Target, a transporter from Micavibrio aeruginosavorus (possibly one domain of it): MGTLSSAVKVLGQFGNMAGSISSIYSGYNAAKTLLGDSDQKDALRREQELAMRQLIEAQNAGLQKAEEQAGLERAKITADAQSAETARRAALKRAMARQKVQYGSSGLSAVDGSGEAVLLGMFEESDQERQMRERLDGLRNQAIDLDIADRNRINVLQRTQLQERQKLDTMLL

Starting binder, a 67-residue minibinder: SEYRRRAYATFDEMFDLQRRIGELQRGPPSEESEREAERLAREYFRKKRETRSLVARAMAEKAAAAQ

In silico complex, binder last:
Amino acid sequence: MGTLSSAVKVLGQFGNMAGSISSIYSGYNAAKTLLGDSDQKDALRREQELAMRQLIEAQNAGLQKAEEQAGLERAKITADAQSAETARRAALKRAMARQKVQYGSSGLSAVDGSGEAVLLGMFEESDQERQMRERLDGLRNQAIDLDIADRNRINVLQRTQLQERQKLDTMLL
Amino acid sequence: SEYRRRAYATFDEMFDLQRRIGELQRGPPSEESEREAERLAREYFRKKRETRSLVARAMAEKAAAAQ
């Protein structure tokens, strides 16, 4: 149960990785048919090194692009939060001012008794809106972190799969 | 070499089994899908042992031909 269950999880991860290495690999077999045994071994090594270098370079370029996009998304989250906070404070200020005008027309002071409780409630309700927004923004940033981590994990799995096929070719040369 | 050809074929079958397990894990979880994934994992290890054996035979065949 445990060992097989662990194996199922690992095998499924390899099966779920994006991108197959087979297109990179297909040119590799052509080199094996062109040369004598000594030349084939050198050509094989050169092709394997090139294929792995090309994979790593493509993975690094893709990761760099993803990190740049994540940076822009985080910057937008920050800018939107600043704009929302400015709007929240302005709306609260207007609402409190309207309430104080009502108190003045009725002869009541906004600072005395039940008037103060109403204004405090407005402040607390507005603050709860801020707290909810900050919580949601935190979740958005966590999702960005997880996406980058997943891309790194997939990159490692792809290199491992290529390496296993390259080992097979070396043994069968 | 027939051993060489078969070794590549069984190796490719191992990748197909990995893919099929991944597909089951992306789908709705059920006792049926879990049992199928376990069956595929057992087949994967059977193919891995077969591939190792075929590689050994291919290497022995090549060594004998070089004498």
């Amino acid at each position: 149960m445990g060992t097989l269950s662990s194996a199922v999880k690992v095998l499924g991860q390899f099966g779920n990785m994006a991108g197959s290495i087979s297109s990179i690999y297909s040119g590799y077999n052509a080199a094996k048919t062109l040369l004598g045994d000594s030349d084939q071994k050198d050509a094989l090594r050169r092709e394997q090194e090139l294929a792995m270098r090309q994979l790593i370079e493509a993975q690094n370029a893709g990761l760099q692009k993803a990190e740049e996009q994540a940076g822009l998304e985080r910057a937008k989250i920050t800018a939107d939060a600043q704009s929302a906070e400015t709007a929240r404070r302005a709306a609260l200020k207007r609402a409190m001012a309207r309430q104080k005008v009502q108190y003045g027309s009725s002869g009541l002071s906004a600072v005395d008794g039940s008037g103060e409780a109403v204004l405090l409630g407005m402040f607390e309700e507005s603050d709860q809106e801020r707290q909810m927004r900050e919580r949601l923004d935190g979740l958005r940033n966590q999702a960005i972190d997880l996406d980058i981590a997943d891309r790194n994990r997939i990159n490692v799995l792809q290199r491992t799969q290529l390496q296993e096929r390259q080992k097979l070719d070396t043994m069968l040369l | 070499s027939e051993y060489r050809r078969r070794a590549y074929a069984t190796f490719d079958e191992m990748f197909d089994l990995q893919r099929r397990i991944g597909e089951l894990q992306r789908g709705p979880p059920s006792e049926e899908s879990e049992r199928e994934a376990e069956r595929l994992a057992r087949e994967y290890f059977r193919k891995k042992r077969e591939t190792r054996s075929l590689v050994a035979r291919a290497m022995a065949e090549k060594a004998a031909a070089a004498q």

The binder's two helices lie against a mostly helical site formed by both ends of the target chain. The N-terminal end offers the nonpolar L4, V8, L11 and F14, while the C-terminal end mixes polar side chains such as R165 and D169 with L168, M171 and L172. All structures and shifts in binding here come from computation, not experiment. Each design is compared with the baseline, the best binder up to that point.

The first design makes Y8K and R52F. Binder Y8 rests against target R165, L168, D169 and L172 and hydrogen-bonds to D169, while R52 has no consistent partner. Predicted binding is reduced. The variant has no reliable placement, so its contacts are unknown, but lysine may be a poor substitute for a broad ring.

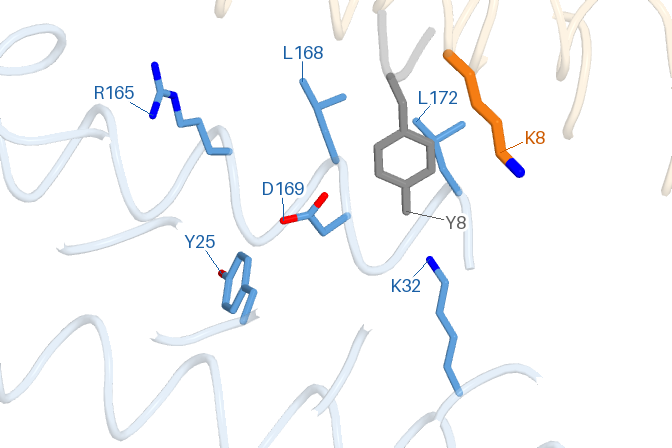
Y8K near target R165, L168, D169 and L172, with the old side chain gray, the new one orange and target residues blue. Here and below, any dashes link polar atoms that lie close in one sampled model; the discussion ignores those that don't recur across predictions.

Next come I21V and E38D. On the target, I21 meets L11 and G12, and E38 meets L4. The pair is predicted to destabilize the complex, and the pose is uncertain. Each side chain loses a carbon, so either could fall short of its partner.

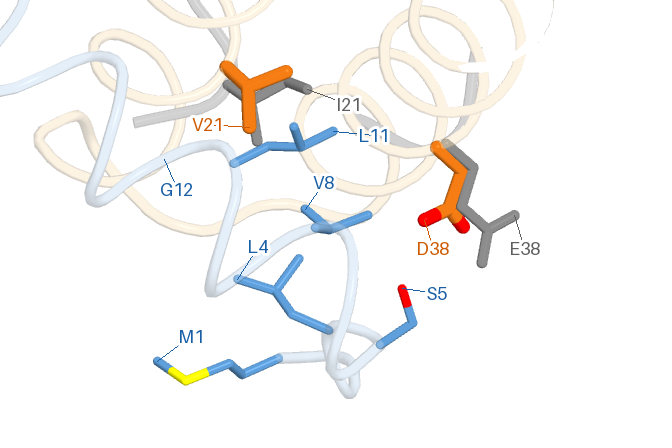
I21V and E38D with target L4, V8, L11 and G12.

V55I and K62E sit on the binder's second helix. V55 touches target M171 and L172, and K62 lies against target L173, hydrogen-bonding to its backbone. Predicted binding is sharply reduced, with no trustworthy pose. Glutamate cannot donate that bond and may be repelled by the target's terminal carboxylate, though the bulkier isoleucine could also contribute.

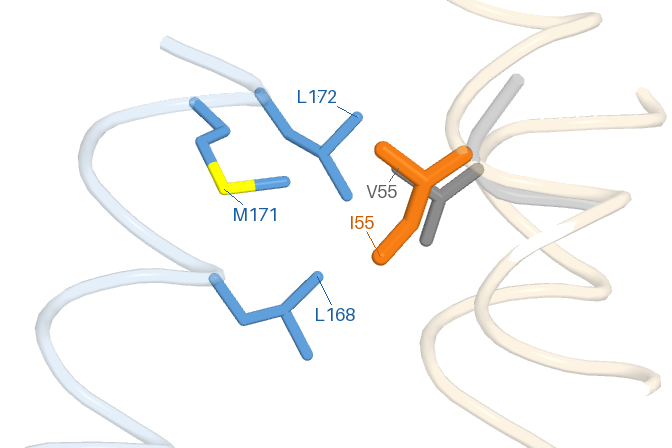
V55I beside target L168, M171 and L172.

Another design combines R4I and K62V. Binder R4 contacts target L172 and sits near the like charge of target K32, while K62 holds L173. Predicted binding is reduced and the placement is unclear. Any relief from removing the repulsion seems outweighed, perhaps because both replacements are short and nonpolar.

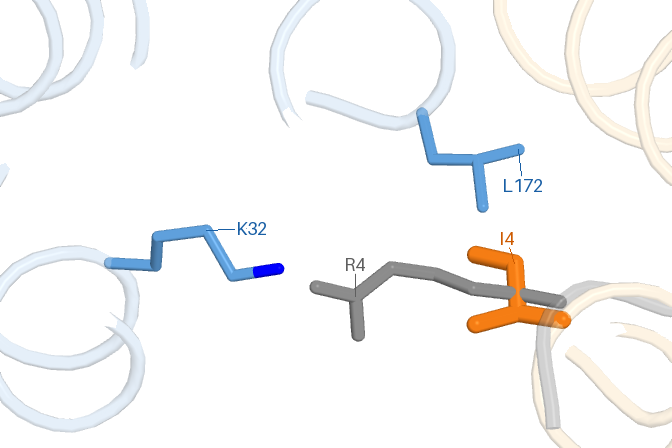
R4I laid onto the baseline pose, with target K32 and L172.

Y8L comes with R19Q, replacing the tyrosine bonded to target D169 and an arginine that only grazes target G15. These changes are predicted to destabilize the complex. No dependable pose emerges. Leucine keeps nonpolar bulk but has neither ring nor hydroxyl, so greasiness alone may not suffice here.

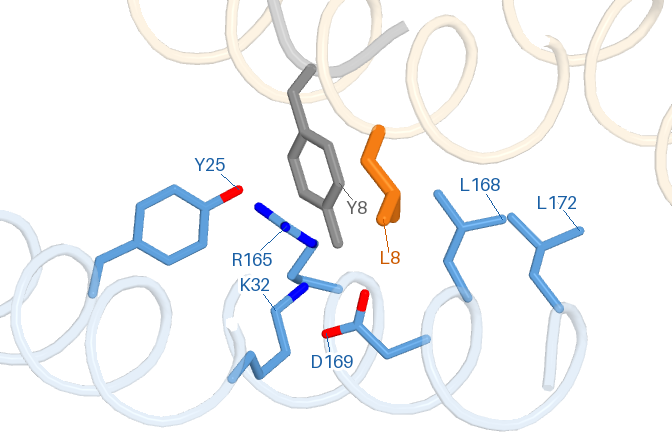
Y8L among target R165, L168, D169 and L172.

Y8H and G22T alter that same tyrosine and a glycine lightly brushing target G12, G15 and N16. Predicted binding is reduced, and the geometry is unresolved. Histidine is aromatic but may be too short to reach D169, and threonine could crowd a spot where the helices pass closely.

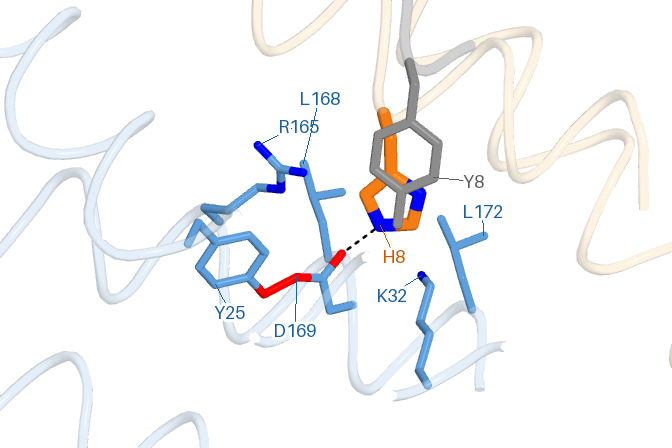
Y8H with target R165, L168, D169 and L172.

Now take F11I with Q25N. Binder F11 lies across target E164, R165 and L168, and Q25 hydrogen-bonds to the backbone of target V8. The result is reduced predicted binding, without a credible pose. Isoleucine covers less surface than phenylalanine, and asparagine pulls the amide back by a carbon, so either might be responsible.

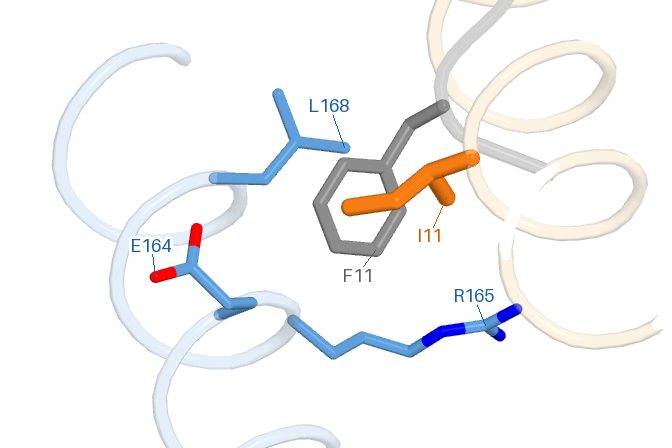
F11I against target E164, R165 and L168.

F45L and K62L replace the ring touching target A7 and the lysine bonded to target L173. Together they are predicted to destabilize the complex strongly. With the placement uncertain, I can only suggest that lost ring surface, the lost hydrogen bond, or both are costly.

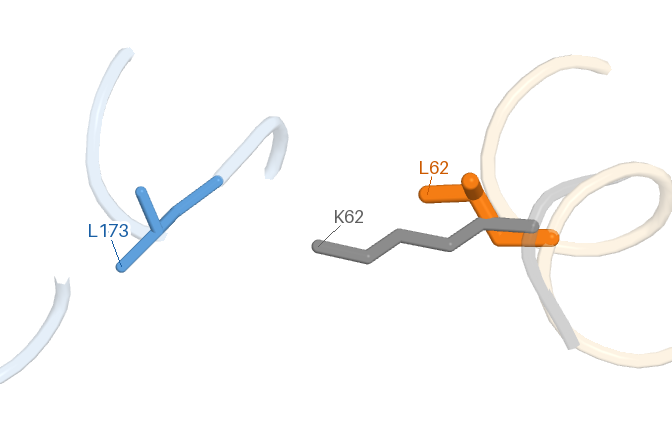
K62L laid onto the baseline pose, next to target L173.

E38D returns, this time with F45M. The original residues contact target L4 and A7, respectively. Predicted binding is reduced, and the model cannot settle on a pose. Flexible methionine may fill the space less well than a ring, but E38D has now been in two designs with reduced predicted binding and is equally suspect.

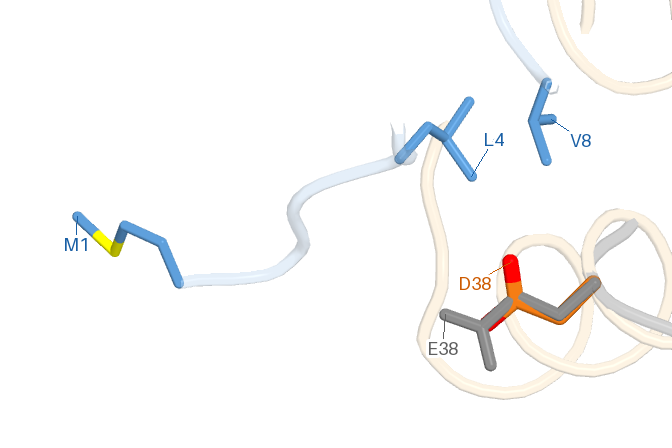
E38D near target M1, L4 and V8.

Y8D is paired with A37I. The tyrosine spans target R165 to L172, whereas A37 just skims target V8. Predicted binding is greatly reduced, leaving no reliable structure. Aspartate would put a negative charge near target D169 and leave the neighboring leucines uncovered, a plausible cause, although A37I may add to it.

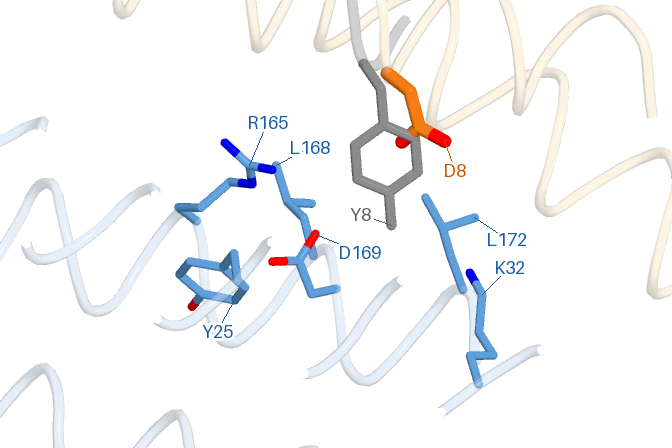
Y8D with target R165, L168, D169 and L172.

E23K and Q25V change a glutamate with no lasting target contact and the glutamine bonded to the backbone of target V8. This design is predicted to destabilize the complex, and its pose is doubtful. Valine's side chain cannot hydrogen-bond. Taken with Q25N, that hints at a need for both length and polarity, though neither change is tested alone.

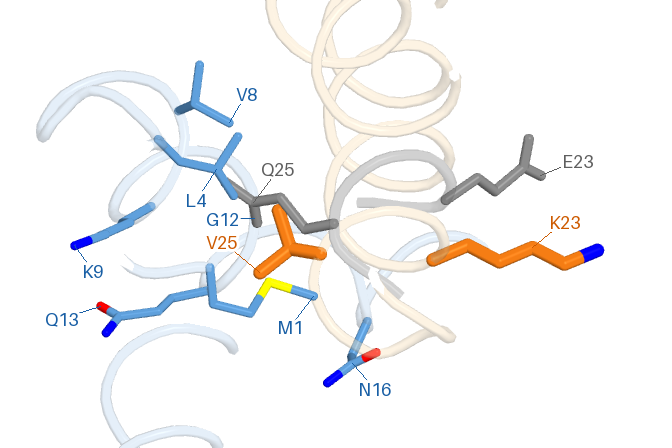
Q25V and E23K near target V8, K9, G12, Q13 and N16.

The next design makes K48S and K62H. K48 has no regular partner on the target, and K62 has its hold on target L173. Predicted binding is greatly improved, and both changes enter the baseline.

S48 hydrogen-bonds to target Q161, and H62 settles against target M171 instead of L173. Binder F11 and M14 also gain contact with Q161, and Y8 adds a bond to the backbone of target D169. A small serine may let the helices close around Q161, while histidine offers methionine a flat face. The credit cannot be divided, but the L173 bond is evidently dispensable here, so its loss is at best a partial explanation for the earlier K62 results.

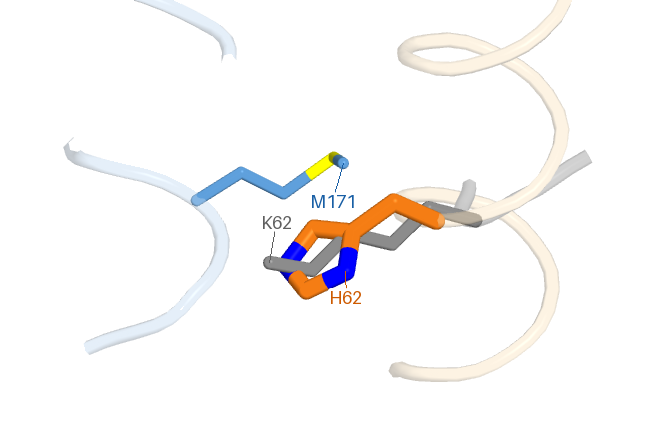
K62H beside target M171, with the old binder laid onto the new pose.

On this baseline come R26Y and A37I. R26 lies against target N16 and hydrogen-bonds to it, and A37 now touches target V8. Predicted binding is sharply reduced. Y26 still meets N16 but without the bond, and I37, despite its size, only grazes V8. Binder I21 loses V8, Q25 loses its bond to that residue's backbone, and Q18 swaps a bond to target Q158 for one to the backbone of target L11. New contacts from binder Q25 and E34 to target K9, the latter a salt bridge, do not compensate. The larger residue at 37 may disturb the fit around V8, or the N16 bond may matter.

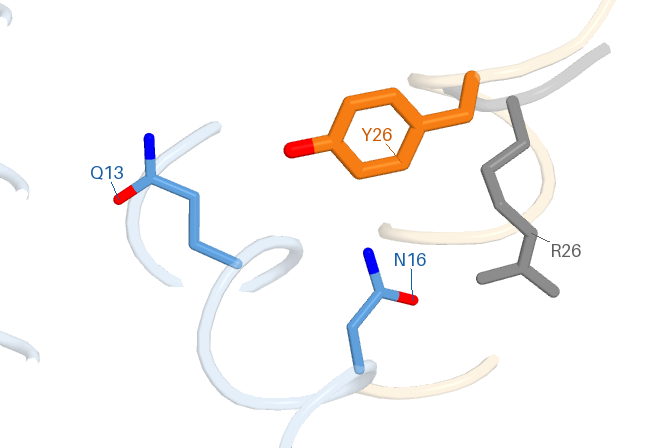
R26Y with target Q13 and N16.

G22W and E38A replace the glycine skimming target G12 and N16 and the glutamate against target L4. They are predicted to destabilize the complex substantially. A38 still touches L4, and W22 reaches target G12, F14, D150, R153 and I154, but the binder shifts. Its F11 and M14 lose target Q161, and its F15 leaves target Y25 for L157 and T160. Tryptophan probably cannot fit in the original pose, so its new contacts come at the expense of established ones.

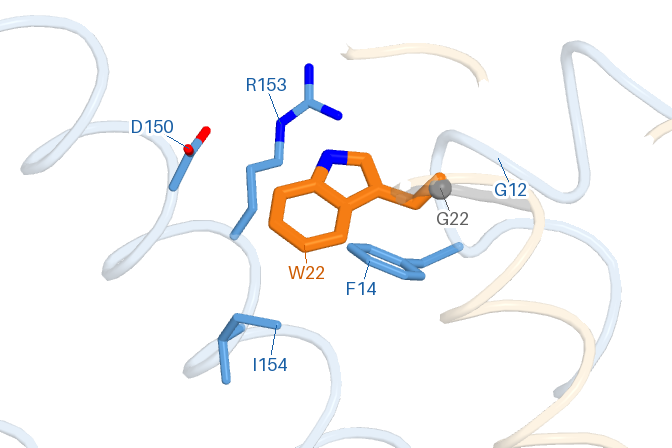
G22W with target G12, F14, D150, R153 and I154, the old binder laid onto the new pose.

Then there are Q18R and T51F. Q18 touches target L11 and F14 and hydrogen-bonds to target Q158, while T51 has no stable contact. Predicted binding is improved, and both changes are carried forward.

R18 keeps L11 and F14 but drops the bond. F51 lies across target Q161, E164 and R165, whose side-chain carbons can support a ring despite their polar tips. Binder F11 trades target E164 and L168 for L162, R4 gains target L168, and F15 gains target S22, while R52 loses a salt bridge to E164. The added surface at 51 is an appealing explanation, but R18 may contribute too.

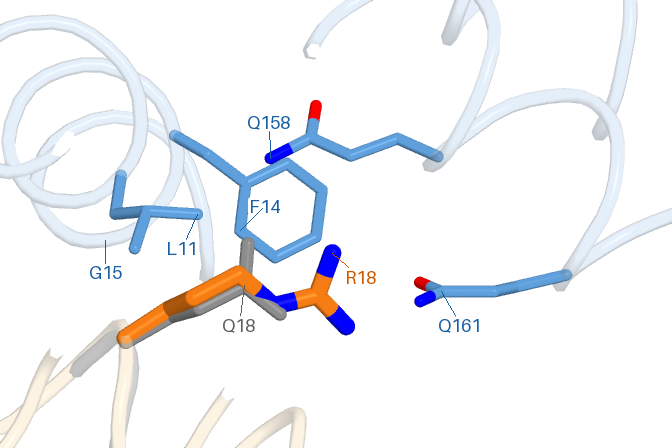
Q18R among target L11, F14, G15, Q158 and Q161.

R4M and A41N alter the arginine now lying on target L168 and L172 and an alanine at the fringe of target L4, V8 and L11. Predicted binding is heavily reduced, with no convincing pose. Asparagine may push a polar group into a tight nonpolar patch. Methionine, like isoleucine earlier, may also lack arginine's reach.

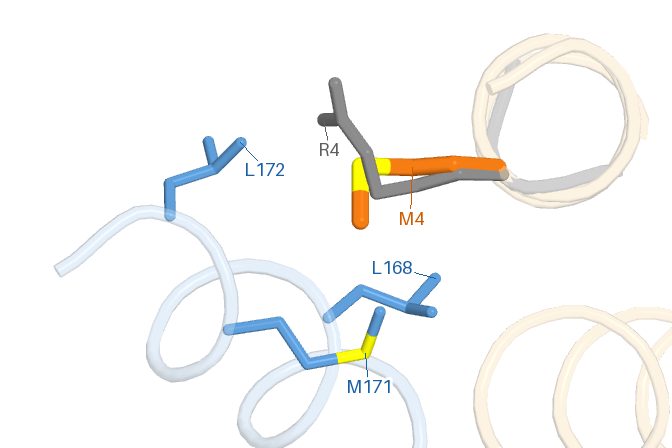
R4M laid onto the baseline pose, with target L168, M171 and L172.

The best design overall carries Q18R, K48S, T51F and K62H. Its predicted binding is greatly improved over the start, and its interface is modelled with confidence: SEYRRRAYATFDEMFDLRRRIGELQRGPPSEESEREAERLAREYFRKSREFRSLVARAMAEHAAAAQ

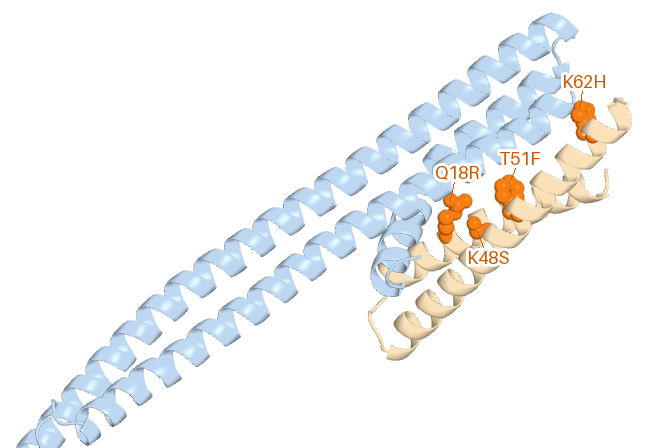
The whole final complex, with the target pale blue, the binder pale orange and side chains that differ from the start as orange spheres.

For this target, the predictions favor a binder that surrounds Q161, with hydrogen bonds from S48 and Y44 and nonpolar contact from F11, M14 and F51. Further along that target helix, they favor tyrosine at binder position 8 for R165, L168 and D169, a long arginine at 4 over the leucines, V55 against L168, and M59 and H62 against M171. At the target's N-terminal end, they favor nonpolar surface from binder F15, I21, F45 and the stem of R18, with Q25 and R26 long and polar enough to bond to target V8's backbone and N16.

The predictions argue against added bulk at binder positions 22, 37 and 41, against replacing the rings at 8, 11 and 45, and against shortening 21, 25 or 38. At 62, glutamate, valine and leucine all appear in designs with reduced predicted binding. Because every change comes with a partner, each of these single-position preferences remains an inference.